User: Which surface of molybdopterin synthase sulfur carrier subunit, from Pseudomonadota, does this antibody Fv cover?

Target: MIRILYFASLRERLGSDGETVSDAPGSVAALRAALAARGGDWQQAFAGDQRVLVAVNQEMADDASLLKDGDEVGFFPPVTGG

Starting Fv: VH: EVQLVESGGGLVQPGGSLRLSCAASGFTLSFYDIHWVRQAPGKGLEWVASIRASIDATYYADSVKGRFTISADTSKNTAYLQMNSLRAEDTAVYYCARLPFLFYPDYDEDHAYWGQGTLVTVSS VL: DIQMTQSPSSLSASVGDRVTITCRASQSTNTLAAWYQQKPGKAPKLLIYSTSNLQSGVPSRFSGSRSGTDFTLTISSLQPEDFATYYCQQDYRGLVTFGQGTKVEIK

Co-folded model of the target and the binder:
Amino acid sequence: MIRILYFASLRERLGSDGETVSDAPGSVAALRAALAARGGDWQQAFAGDQRVLVAVNQEMADDASLLKDGDEVGFFPPVTGG
Amino acid sequence: EVQLVESGGGLVQPGGSLRLSCAASGFTLSFYDIHWVRQAPGKGLEWVASIRASIDATYYADSVKGRFTISADTSKNTAYLQMNSLRAEDTAVYYCARLPFLFYPDYDEDHAYWGQGTLVTVSS
Amino acid sequence: DIQMTQSPSSLSASVGDRVTITCRASQSTNTLAAWYQQKPGKAPKLLIYSTSNLQSGVPSRFSGSRSGTDFTLTISSLQPEDFATYYCQQDYRGLVTFGQGTKVEIK
């Protein structure tokens, strides 16, 4: 089980501040693709031009990062100066 | 204006139960982590429990696991701490707090809010 | 489980002194710290969040830093209103830990 958290303006864009996923995707890339496949606001956030940053267990991560059961995954927009 | 107001403290005998309430105003409770932090007389701060109501994620200090239950009613914008099997060492002022996201960004100018505290006394 | 060992437990200093308070985390993590000030009969007040960020409205004489597992709060020039107890705080995987506190007394 993976806990997903959404922060800053991403919460409003998705209408969600977090969710849990029982089927652990193998990687961050797989997770992004699964989220984007929902369409609508999810597709625009995760497959769009705007960059959404990711952290795994409070450490900055990238698409190649592996995910395992019990991981916390945080998604948030790039926020500079804020 | 953001406010957190605790209520429900009082005198209770060892082995008894008490329910604390934390009424939040000025923000949507489910968007943040709500914490209970206690302070025994003359002692330091001790974290007790937290909840993120949106994903039903709850966390407890080892000292209270199995005895205390944190919950939230998002329709009332209120968090609760159910305290069972109370012991003398549970005697403290109990604060409700919205603590900062240390790692993650947020938009708020003020990153922490604390209530005034409610006293729980466990004594024969 | 991460514990925060805060030192010293108390100190006395004069107005104008530089004061340094340290919290040591029990293990190396990528977590950050917060610092709080508490005066008698009052709820804690946030000073520093995310290790080094000054909370809005807090005087610039307060600062935070990190070296390895050591987190430090510094008051560059102690003022009479800084007489209080100070706490560090860390969170890790949903669990929160406070240091045991440092009481600062004015000589």

Advisor: It covers a face of strands and adjoining loops, where hydrophobic target residues L5, F7 and F76 lie among polar ones such as R11, D17, Q58 and E72. Every structure here is a computed model, and every verdict on binding is calculated, not measured. Numbering runs sequentially along each chain.

User: What does heavy-chain S30T/F31G do?

Advisor: In CDR-H1, S30 grazes target D17, while F31 rests against D17 and hydrogen-bonds through its backbone to target R11. The mutant ranks better than the start and becomes the incumbent. T30 still grazes D17, and G31 keeps only the backbone bond. Light-chain R93 gains hydrogen bonds to target N57 and G70, while heavy-chain S54 loses its bond to D17. The ring seems dispensable, though neither substitution can be credited alone.

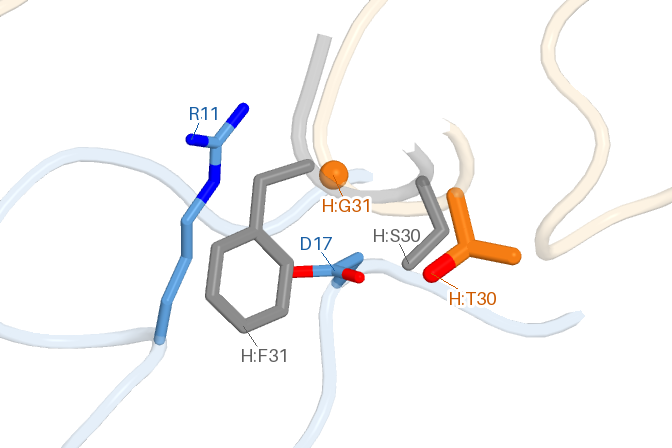
Heavy-chain S30T/F31G near target R11 and D17, with old side chains gray, new ones orange and target residues blue. Throughout, dashed lines are the polar contacts of just the one model drawn; the description keeps to bonds found in a majority of the models.

User: How about heavy-chain P105G with light-chain D91Q?

Advisor: P105 in CDR-H3 lies against target F7, A8 and F76, and D91 in CDR-L3 just reaches target Q58. Computed binding goes down sharply, and no reliable docking emerges. Glycine may cost both packing and loop stiffness, but D91Q could also contribute.

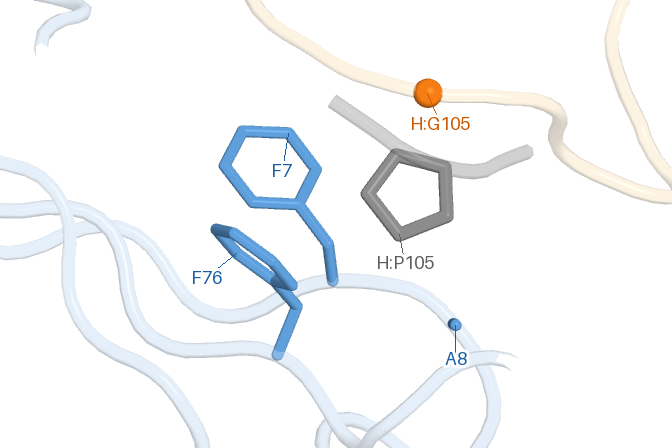
Heavy-chain P105G laid onto the earlier pose, beside target F7, A8 and F76.

User: And heavy-chain F101I with light-chain R93L?

Advisor: F101 in CDR-H3 contacts target F7 and R11, while R93 in CDR-L3 hydrogen-bonds to target N57 and the G70 backbone. Computed binding goes up, so both substitutions carry forward. I101 retains F7, and L93 nestles against target N57, Q58 and E72. Leucine may fit the carbon portions of these polar side chains, though its share of the gain is unknown.

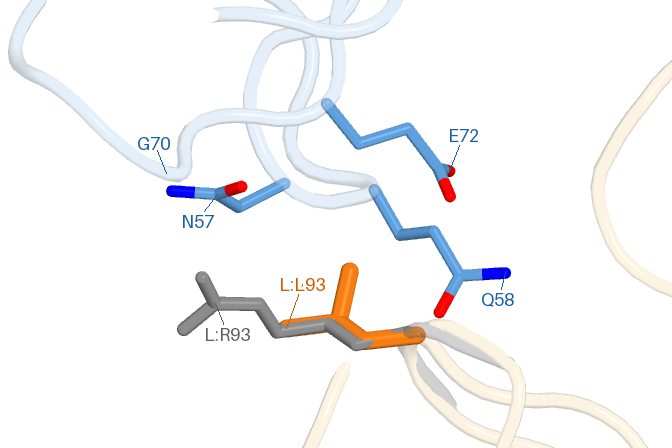
Light-chain R93L with target N57, Q58, G70 and E72.

User: What happens with heavy-chain F103N?

Advisor: This CDR-H3 ring leans on target A55 and Q58. The mutant ranks far worse than the incumbent and cannot be placed with confidence. A small polar amide probably cannot replace the ring's broad nonpolar surface.

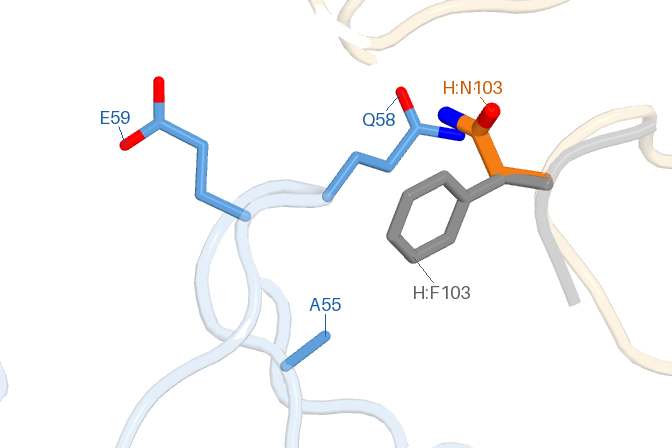
Heavy-chain F103N laid onto the earlier pose, near target A55, Q58 and E59.

User: What about heavy-chain Y104W with light-chain L93K?

Advisor: Y104 in CDR-H3 sits against target F7, Q58, G74 and F76 and hydrogen-bonds to target E72. L93 touches target N57, Q58 and E72. Computed binding goes far down, leaving the pose uncertain. Tryptophan is bulkier and lacks the hydroxyl, and lysine replaces a nonpolar contact with a charge, so either could be responsible.

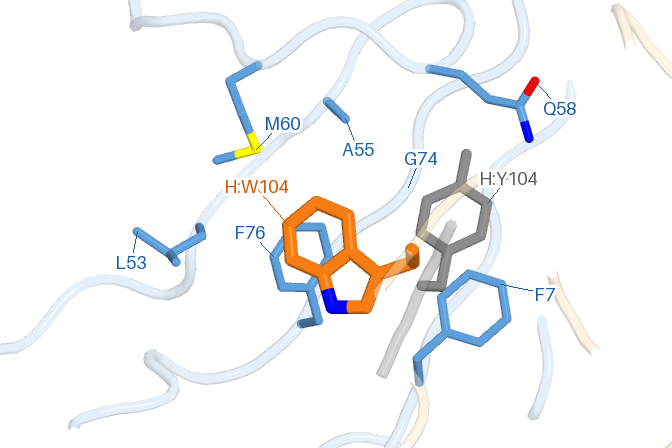
Heavy-chain Y104W laid onto the earlier pose, among target residues including F7, Q58, G74 and F76.

User: How does heavy-chain G31I fare?

Advisor: G31 makes a backbone hydrogen bond to target R11. With isoleucine, the design ranks worse. I31 presses against R11 without that bond, although heavy-chain S54 regains its bond to target D17. The branched side chain may disfavor the backbone geometry needed here.

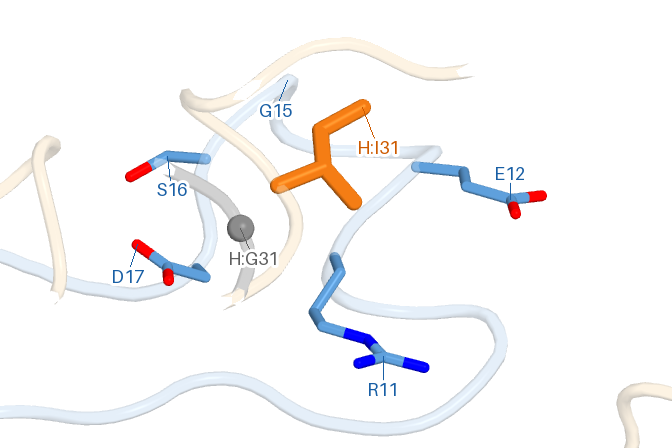
Heavy-chain G31I beside target R11, E12, G15, S16 and D17.

User: And heavy-chain R52F?

Advisor: R52 in CDR-H2 lies along target L5, close to the like charge of target R11. The mutant ranks much worse, with no dependable pose. Any relief from repulsion is apparently outweighed, perhaps because a rigid ring fits poorly where a flexible arginine lies.

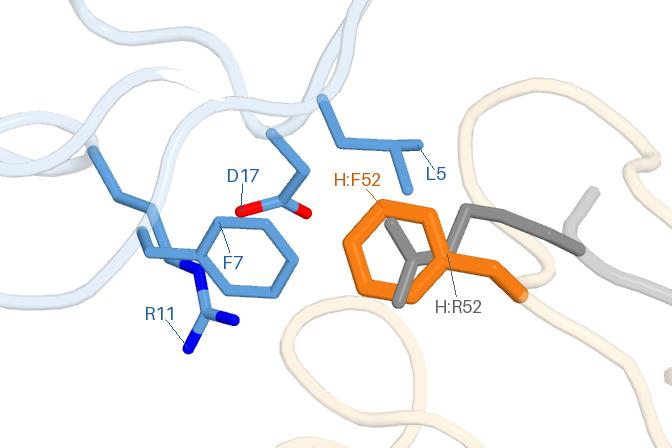
Heavy-chain R52F with target L5, F7, R11 and D17.

User: What comes of heavy-chain A53S with light-chain Y92R?

Advisor: A53 in CDR-H2 has no consistent target contact, and Y92 in CDR-L3 rests on target Q58. This pair ranks better and joins the incumbent. R92 forms a salt bridge with target E59, while S53 stays out of contact. Heavy-chain G31 adds a backbone bond to target D17, and heavy-chain I55 and F103 reach target L5 and E59, respectively. Charge pairing is a plausible cause, but an indirect effect of S53 remains possible.

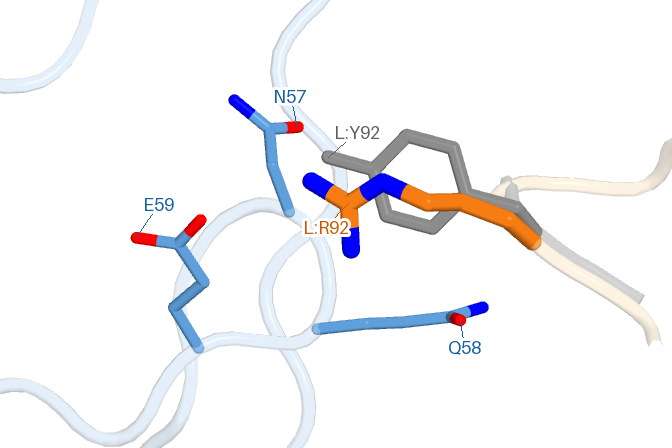
Light-chain Y92R near target N57, Q58 and E59.

User: What about heavy-chain P105G with light-chain R92K?

Advisor: P105 now contacts target F76, and R92 pairs with target E59. Computed binding goes down steeply. K92 preserves the salt bridge, but G105 only brushes target V79, the pose moves, and heavy-chain Y104 loses its contact with target Q58 and its bond to target E72. Both mutants containing P105G suffer badly, which points to the proline without isolating it.

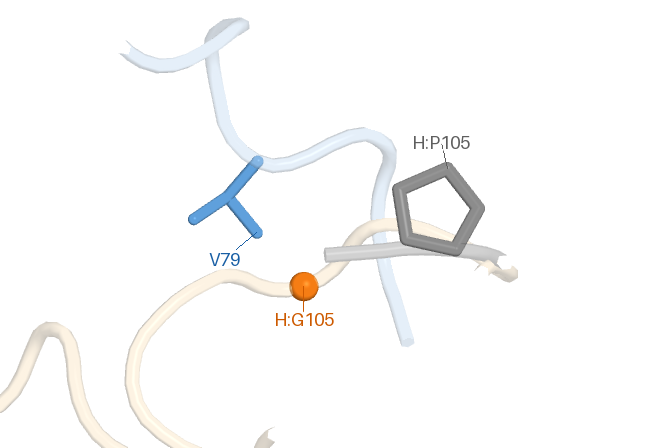
Heavy-chain P105G near target V79, with the old binder laid onto the new pose.

User: How does heavy-chain F103Y do?

Advisor: F103 now touches target A55, Q58, E59, M60 and F76. Tyrosine ranks far worse. It gives up E59 and M60, and the binder shifts, separating heavy-chain Y104 from target F7 and heavy-chain I55 from target G18 and E19. New hydrogen bonds elsewhere do not compensate. Together with F103N, this suggests the site prefers a ring without a polar group.

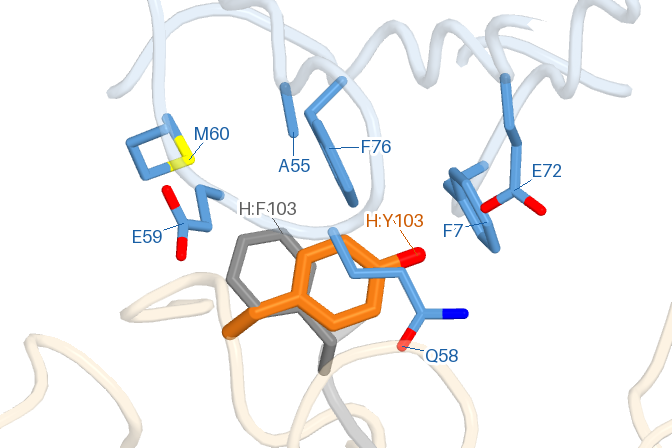
Heavy-chain F103Y among target residues including A55, Q58, E59, M60 and F76.

User: And heavy-chain S54L with light-chain G94S?

Advisor: S54 in CDR-H2 sits against target D17, while G94 in CDR-L3 makes no lasting contact. Computed binding goes down. L54 covers target D17 and G18, and S94 skims target Q58, but heavy-chain I55 loses target G18 and E19, and heavy-chain G31 loses its bond to D17. Leucine may be crowding its neighbor, though the two substitutions are not separated.

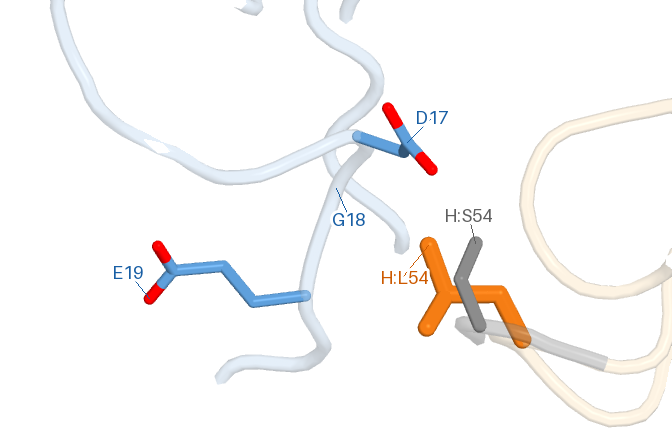
Heavy-chain S54L beside target D17, G18 and E19.

User: What does heavy-chain D106L do?

Advisor: D106 in CDR-H3 has only a glancing contact with target A8. The mutant ranks worse. L106 finds no stable partner, and heavy-chain Y107 comes away from target S9. Aspartate may help shape the loop that presents that tyrosine.

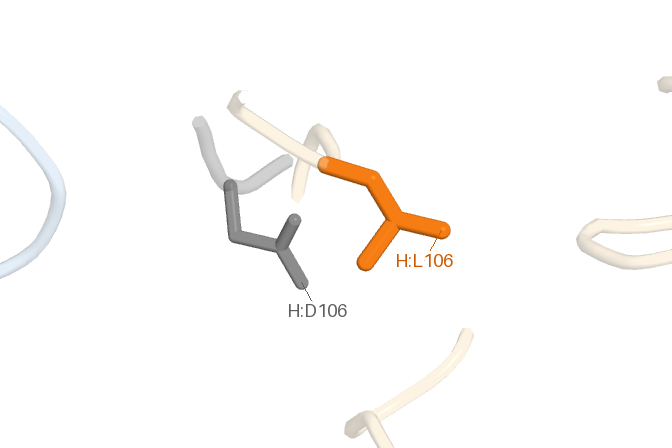
Heavy-chain D106L, with the old binder laid onto the new pose and no target residue near enough to draw.

User: How about light-chain L93S?

Advisor: L93 lies against target N57 and Q58, with a backbone hydrogen bond to Q58. Computed binding goes down by a large margin. Serine scarcely reaches Q58, and the bond is gone. Leucine's nonpolar bulk probably seats this loop on the target.

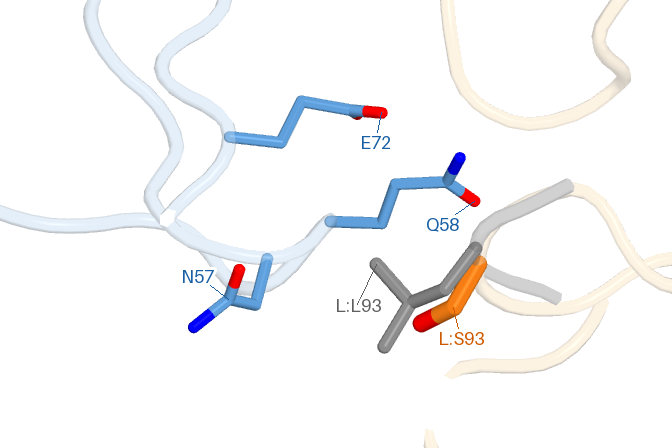
Light-chain L93S with target N57, Q58 and E72.

User: What happens with heavy-chain G31S/A57L?

Advisor: The G31 backbone bonds to target R11 and D17, and A57 in CDR-H2 grazes target R3. The pair ranks worse than the incumbent. S31 loses both bonds, and L57 settles against R3 as heavy-chain I55 loses target R3, L5 and E19. Heavy-chain R52 and S54 gain bonds to D17, seemingly too little to offset an altered backbone at 31 or crowding at 57.

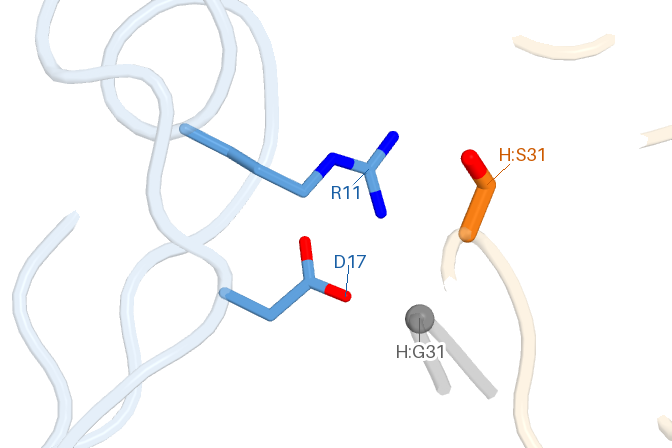
Heavy-chain G31S near target R11 and D17.

User: And heavy-chain D33N?

Advisor: D33 in CDR-H1 has no persistent contact with the target. Computed binding goes up, making this mutant the incumbent. N33 also stays clear, but heavy-chain Y32 now meets target R11, the heavy-chain D56 backbone bonds to target R3, and heavy-chain Y104 rests against target E72. Heavy-chain G31 loses its bond to target D17. No direct contact at 33 explains the gain, though removing a charge may let nearby loops settle.

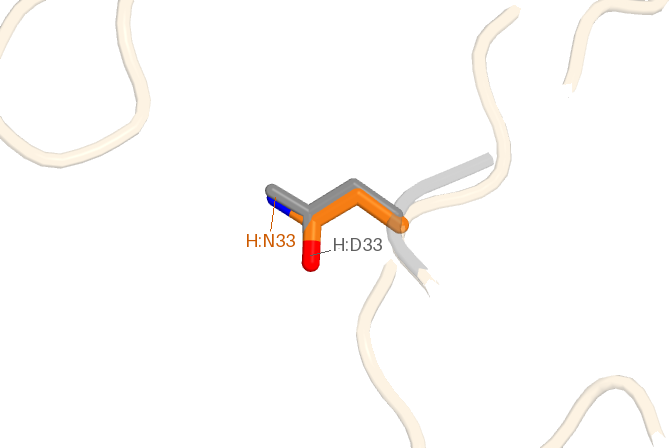
Heavy-chain D33N, with no target residue close enough to show.

User: Which design ranks best overall?

Advisor: The one carrying heavy-chain S30T/F31G/D33N/A53S/F101I and light-chain Y92R/R93L. It ranks far better than the start, and its interface is predicted with confidence.

Its sequence: VH: EVQLVESGGGLVQPGGSLRLSCAASGFTLTGYNIHWVRQAPGKGLEWVASIRSSIDATYYADSVKGRFTISADTSKNTAYLQMNSLRAEDTAVYYCARLPILFYPDYDEDHAYWGQGTLVTVSS VL: DIQMTQSPSSLSASVGDRVTITCRASQSTNTLAAWYQQKPGKAPKLLIYSTSNLQSGVPSRFSGSRSGTDFTLTISSLQPEDFATYYCQQDRLGLVTFGQGTKVEIK

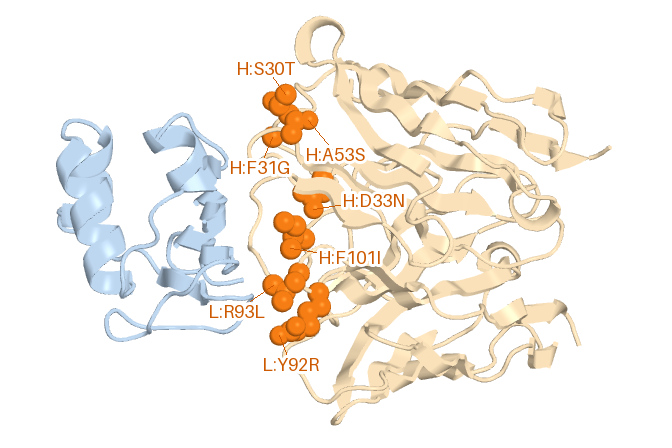
The whole final complex, with the target pale blue, the binder pale orange and side chains that differ from the start as orange spheres.

User: What does this target want from a binder?

Advisor: The predictions favor a largely nonpolar CDR-H3 core. Heavy-chain I101 meets target F7, heavy-chain F103 covers target A55 and Q58 to M60, and heavy-chain P105 rests on target F76. Heavy-chain Y104 spans the hydrophobic face while hydrogen-bonding to target E72.

Around that core, they favor heavy-chain glycine at 31 for a backbone bond to target R11, neutral asparagine at 33, aspartate at 106, and arginine at 52, which forms a salt bridge with target D17 in the final model. On the light chain, they favor leucine at 93 against target N57 and Q58, and possibly arginine at 92, although its bridge to target E59 is not among the final contacts.

They disfavor polar groups at heavy-chain 103, phenylalanine at heavy-chain 52 and a small polar residue at light-chain 93. Less certainly, since the evidence comes from paired substitutions, they argue against glycine at heavy-chain 105, tryptophan at heavy-chain 104 and added bulk on either side of heavy-chain I55.